Nanobody designs against a DUF302 domain-containing protein

A glutamine projecting from a helix marked the centre of the site on the target, a DUF302 domain-containing protein from Candidatus Moranbacteria. The starting nanobody met it with CDR1 and CDR2, while CDR3 reached across to neighbouring strands. All structures were computed, and every effect came from comparing predicted interfaces rather than from measurement.

Target sequence: METTNYGFSKVVSLPFAEAIAKVKEVLALEGFGQLTEIDVQTKMKEKVGADMEPYVILGMCNPSLAYQALQIETEIGLLLPCNVIVYEKDGIVRIAVQKPSLMSRVVGKEALKPVVDEAEIRMLEAMENIE

Starting nanobody: QVQLQESGGGLVQAGGSLRLSCAASGTISSNNFEGWYRQAPGKERELVASITSYGITYYADSVKGRFTISRDNAKNTVYLQMNSLKPEDTAVYYCAVLDFPGRGSFSYEDYWGQGTQVTVSS

Predicted starting complex, target first:
Amino acid sequence: METTNYGFSKVVSLPFAEAIAKVKEVLALEGFGQLTEIDVQTKMKEKVGADMEPYVILGMCNPSLAYQALQIETEIGLLLPCNVIVYEKDGIVRIAVQKPSLMSRVVGKEALKPVVDEAEIRMLEAMENIE
Amino acid sequence: QVQLQESGGGLVQAGGSLRLSCAASGTISSNNFEGWYRQAPGKERELVASITSYGITYYADSVKGRFTISRDNAKNTVYLQMNSLKPEDTAVYYCAVLDFPGRGSFSYEDYWGQGTQVTVSS
Repeated sequence: METTNYGFSKVVSLPFAEAIAKVKEVLALEGFGQLTEIDVQTKMKEKVGADMEPYVILGMCNPSLAYQALQIETEIGLLLPCNVIVYEKDGIVRIAVQKPSLMSRVVGKEALKPVVDEAEIRMLEAMENIE
Repeated sequence: QVQLQESGGGLVQAGGSLRLSCAASGTISSNNFEGWYRQAPGKERELVASITSYGITYYADSVKGRFTISRDNAKNTVYLQMNSLKPEDTAVYYCAVLDFPGRGSFSYEDYWGQGTQVTVSS
């Protein structure tokens, strides 16, 4: 599992379409539901005329944790939902998830930390169940 | 259907303590938000404390350090321990549950108690 300041990513052995289905499945087991889906490859071709490899952005949120976060900071919706991406580059399929803990650092409210840390633990548990 | 029954309100002198209980009947899913709200006369209802099904708590600034929310899963009951009570804590207190029964769904059911009066005399 590779880590940046804003995300976790891993190579997966599944084809692109199956990786999308799998990440939705494992996140649902941890209570995360999908709110949005953006097919970036198709959008770039249609709107810009640009070719790119498969790339999808999924907006994923756990509803009770998201509700609690919104009660703590109404404008945290600017940072929601937690985006998950699935993309292919040079024949390699990757899944990357946003670090929920980024939200508490950016907002600067200590009260958010337990909420976003729990979301992050749950997302990491889901990612561990993808091979 | 979930029904909520509140208890533990009453009259107490400033500096005193009360413990509110919210007993739930019926099944609440594994993904939920439970909160205590209060409404003083002429004011909007406000969230005082909350706890999610993951055990994560939150407190309004006005009660932080004085109030504690907790859950007894065996009794299906949420408690609000209120210490160092002040006259401005006088309100009707409501418990509420937002239940998200679908796996990963944002569809929800909300359940509310009928309220219990807390009066803090100076």

Residues are numbered sequentially along each chain, not by an antibody scheme.

1. Y58D replaced a CDR2 tyrosine that rested against target I72 and A111. Predicted affinity was far lower, and the nanobody could not be placed reliably. A short, charged aspartate was probably a poor cover for this nonpolar patch. The starting sequence remained the working design.

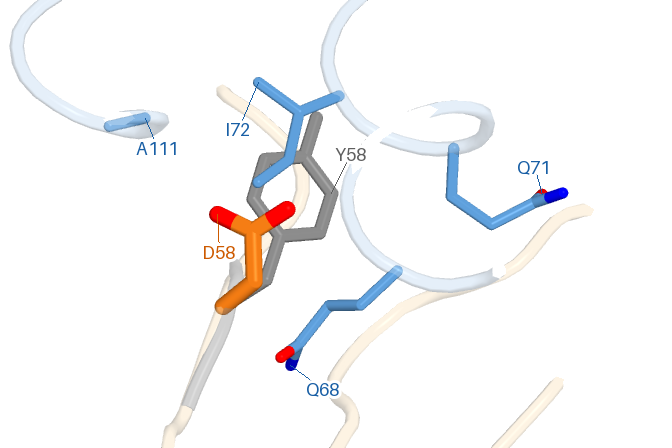
Y58D laid onto the earlier pose, with the old side chain gray, the new one orange, and target Q68, Q71, I72 and A111 blue. Only one of the repeated predictions is pictured each time, with dashes for its possible hydrogen bonds; a bond that most other predictions lack is treated as absent in the text.

2. T52E and Y54H altered CDR2, where T52 touched target Q68, and Y54 hydrogen-bonded to target N62 while lying against L65, E118 and R122. This design came out far behind in the prediction, with no dependable binding geometry. Glutamate may have crowded the helix, or histidine may have fallen short of the tyrosine's partners.

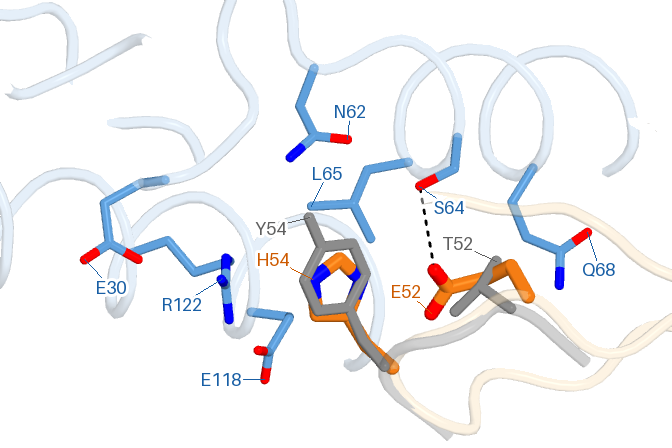
T52E and Y54H beside target N62, L65, Q68, E118 and R122.

3. F100W enlarged a CDR3 ring that sat on target P63 and S64. The modelled interface improved, and this became the working design. Tryptophan kept both partners, plausibly covering the proline more fully with its broader face. Elsewhere, binder Y37 gained a hydrogen bond to target Y67 and binder F106 reached target Q34, while binder Y58 lost target A111.

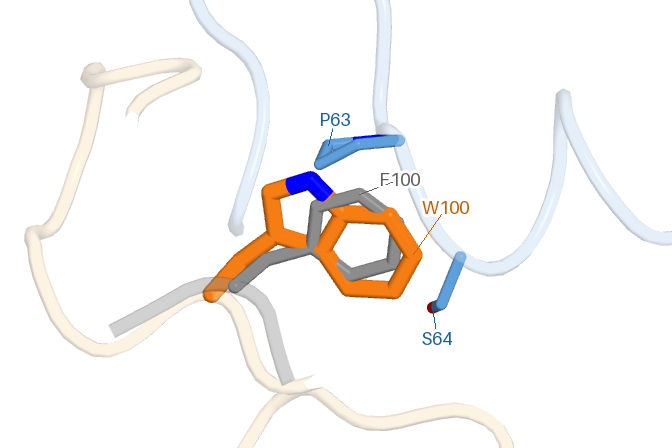
F100W with target P63 and S64.

4. F106Y added a hydroxyl to the CDR3 phenylalanine nestled among target G33, Q34, L35, C61 and P63. The result was expected to be a weaker binder and was set aside. Tyrosine hydrogen-bonded to the backbone of G33 and C61 but lost contact with Q34. Those bonds may not have repaid the cost of stripping water from the hydroxyl and fitting it into a largely nonpolar pocket.

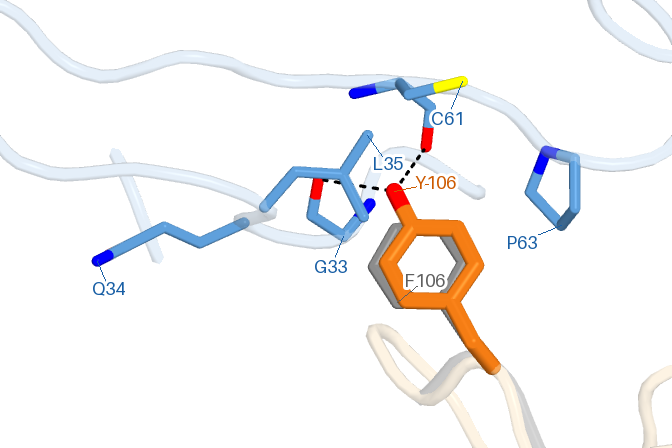
F106Y among target G33, Q34, L35, C61 and P63.

5. N31H exchanged the CDR1 asparagine that hydrogen-bonded to target N62 and S64. The substitution was predicted to diminish binding greatly. Histidine instead bonded to the backbone of target L29 and leaned on E30 and G31, suggesting that the ring could not fit where the compact amide had made its bonds.

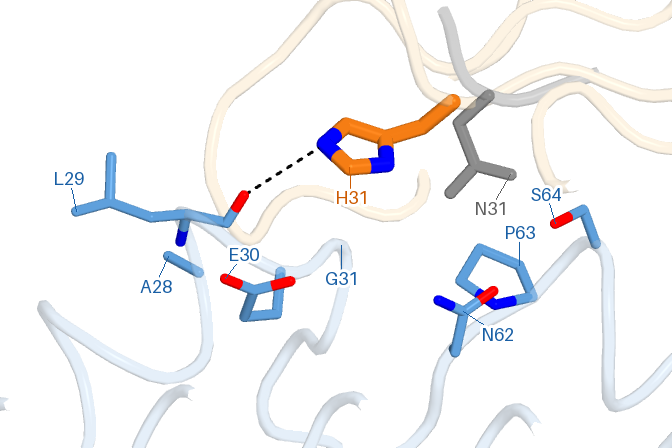
N31H near target L29, E30, G31, N62 and S64.

6. F33G and W100L removed two binder rings, the first from target Y67 and Q68, the second from target P63 and S64. The modelled interface deteriorated sharply, leaving no trustworthy arrangement of the chains. Lost aromatic packing along the helix was a likely cause, though the share of each substitution was unknown.

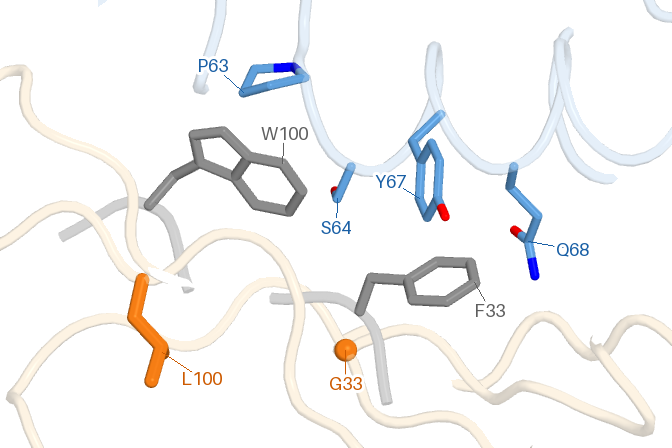
F33G and W100L overlaid on the earlier pose, with target P63, S64, Y67 and Q68.

7. N31G deleted the side chain that bonded to target N62 and S64. The design fell far behind in the prediction, and its position on the target was uncertain. Since both a larger and a smaller residue had fared badly, the asparagine's particular reach and hydrogen bonding appeared to matter.

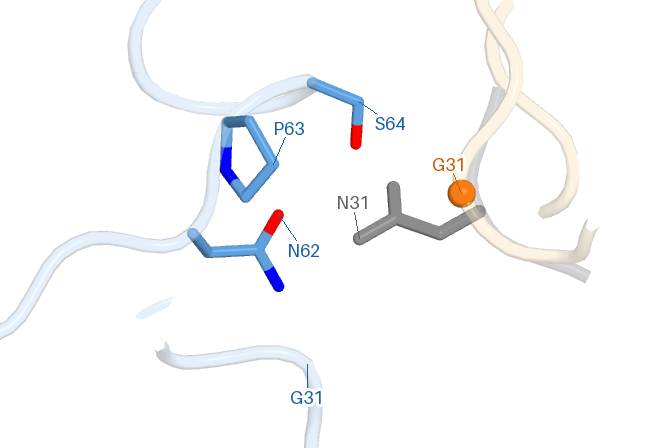
N31G superimposed on the earlier pose, with target G31, N62, P63 and S64.

8. F33G was paired with T52D, changing the CDR1 ring on target Y67 and Q68 and the CDR2 threonine against Q68. Predicted affinity was much lower, and no convincing complex emerged. Glycine may have left a cavity, while aspartate may have brought an unpaired charge into the interface.

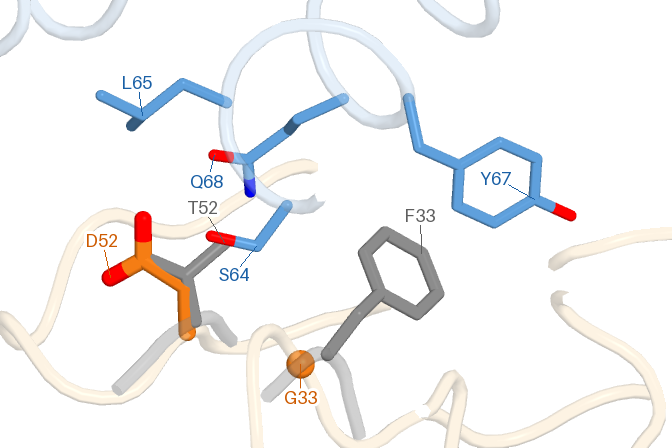
F33G and T52D laid onto the earlier pose, beside target S64, L65, Y67 and Q68.

9. Y54D put a carboxylate in place of the tyrosine spanning target N62, L65, E118 and R122. This was expected to be a far weaker binder, and its contacts could not be read with confidence. Aspartate probably lacked the surface and reach to replace the ring and its bond to N62. Any attraction to R122 may also have been offset by repulsion from E118.

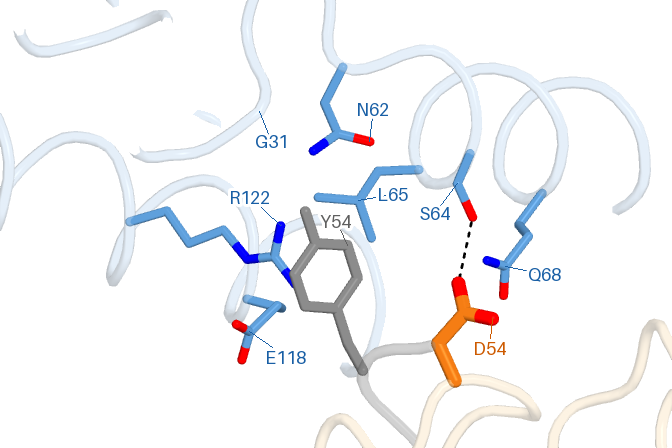
Y54D with target N62, L65, E118 and R122.

10. N32Y changed a CDR1 residue that only grazed target S64, and G102T a CDR3 residue with no persistent target contact. The pair came out ahead in the prediction and joined the working design. Y32 still only brushed S64, and T102 found no steady partner. Binder Y58 regained target A111, and binder Y37 lost its bond to target Y67. These contacts did not explain the gain, although an effect on loop shape was possible.

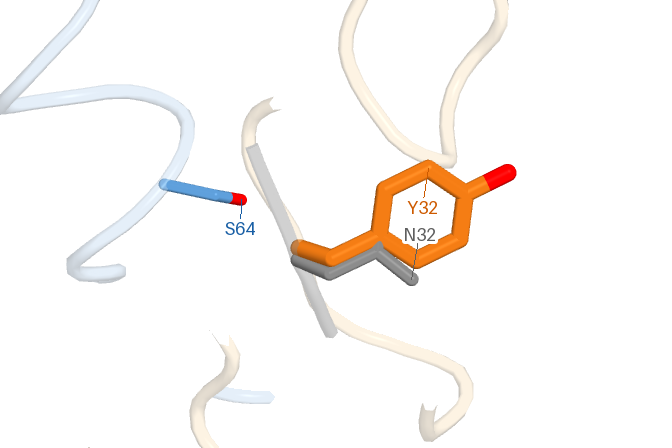
N32Y beside target S64.

11. I56T and T57S changed adjacent CDR2 residues. I56 bonded to target Q68 through its backbone and lay against Q68, P114, V115 and E118, whereas T57 scarcely met Q68. Together the substitutions were predicted to boost binding, and both were carried forward. T56 kept the backbone bond and the contacts with P114, V115 and E118, and added a side-chain hydrogen bond to Q68. S57 stayed peripheral, while binder T52 gained contact with target S64 and binder Y58 with Q68. Threonine plausibly suited this partly polar spot by combining a branched shape with a hydroxyl, but its effect was not isolated.

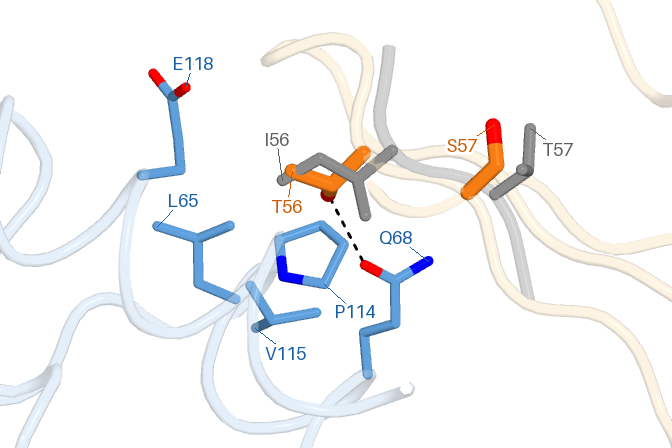
I56T and T57S with target L65, Q68, P114, V115 and E118.

12. L98E and G104S altered CDR3, where leucine pressed on target Y67 and glycine skimmed target A28, F32 and G33. Predicted affinity dropped steeply, with no reliable placement of the nanobody. A charge against the aromatic ring could have been costly, as could a side chain where the loop may have needed glycine's flexibility.

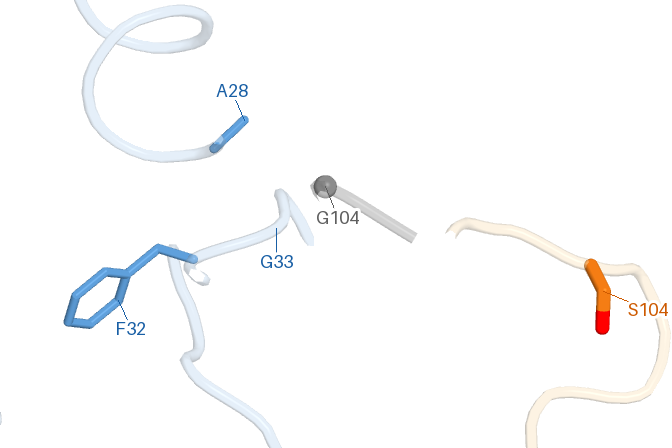
G104S overlaid on the earlier pose, near target A28, F32 and G33.

13. S53Y and R103Y introduced tyrosines at a CDR2 serine lightly touching target S64 and a CDR3 arginine resting on target L29. The modelled interface deteriorated severely, and the new contacts were uncertain. A ring may have been too bulky at position 53, or a poor substitute for arginine's flexible chain.

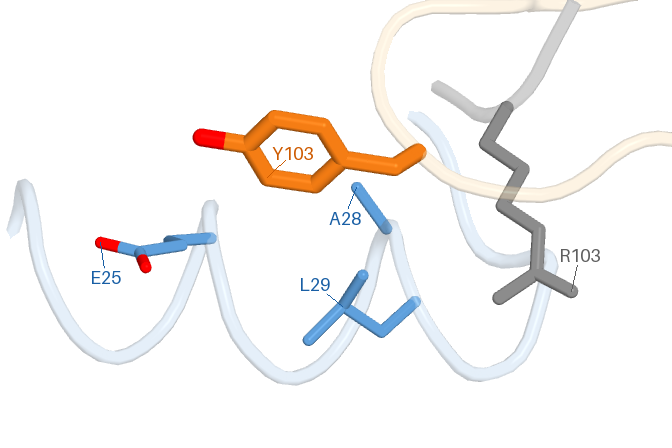
R103Y near target E25, A28 and L29.

14. Y54F removed the hydroxyl from the tyrosine bonded to target N62, and F106H changed the ring lodged among target G33, Q34, L35, C61 and P63. A much weaker binder was expected, and no well-defined complex was found. Either the missing hydrogen bond or a smaller, polar ring in the pocket could have been responsible.

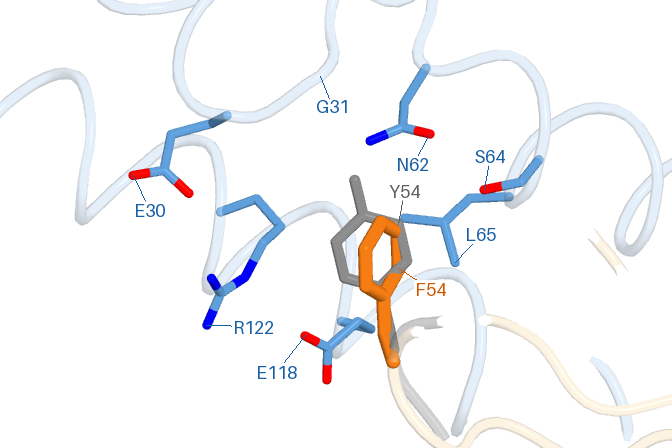
Y54F superimposed on the earlier pose, with target N62, L65, E118 and R122.

15. F33T and S53T placed threonines where phenylalanine had covered target Y67 and Q68 and serine had just reached target S64. The design finished far behind in the prediction, without a credible binding mode. Every design lacking F33 had fared badly, suggesting that its ring mattered, although each also carried another substitution.

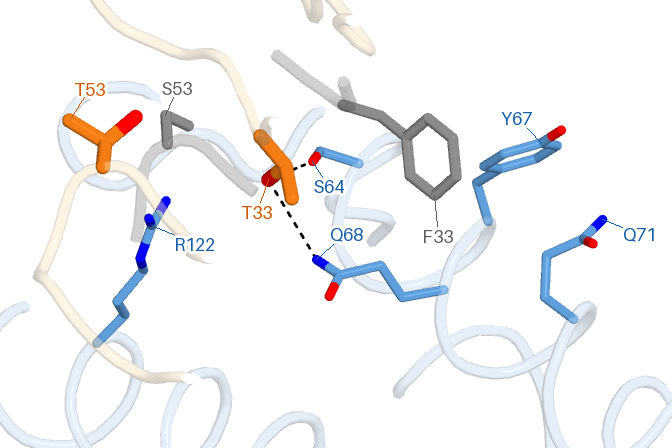
F33T and S53T beside target S64, Y67, Q68, Q71 and R122.

The best overall was design 11, which carried N32Y, I56T, T57S, F100W and G102T. Its interface was modelled with confidence, and its predicted affinity was far higher than that of the starting nanobody.

Final nanobody: QVQLQESGGGLVQAGGSLRLSCAASGTISSNYFEGWYRQAPGKERELVASITSYGTSYYADSVKGRFTISRDNAKNTVYLQMNSLKPEDTAVYYCAVLDWPTRGSFSYEDYWGQGTQVTVSS

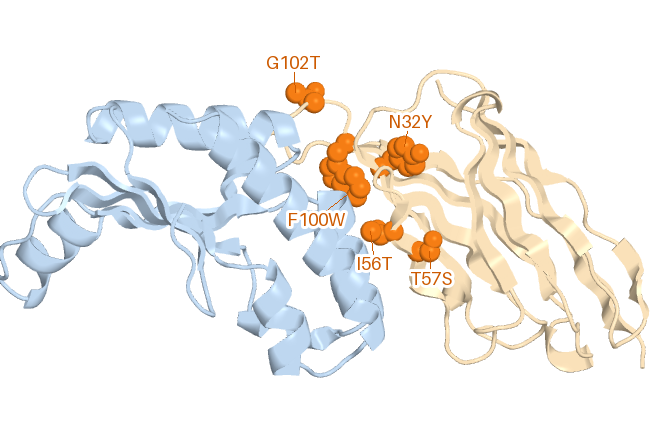
The final complex, with the target pale blue, the nanobody pale orange, and side chains that differ from the start as orange spheres.

The predictions favored hydrogen bonds to target N62, S64 and Q68, surrounded by aromatic and nonpolar packing. Single substitutions gave the clearest evidence on the binder: asparagine at 31 for target N62 and S64, tyrosine at 54 for N62 and the adjoining helices, tyrosine at 58 for I72, tryptophan at 100 over P63, and phenylalanine at 106 in the pocket by L35 and C61. Paired substitutions gave more tentative support to binder F33 and L98 against target Y67, and to T56 against Q68. Binder L47 and S50, which met target Q71 and Q68 respectively, were never varied. The predictions argued against shrinking the contacting rings, placing acidic side chains at packing positions, swapping N31 for histidine or glycine, and adding polarity at 106, even when it brought new hydrogen bonds.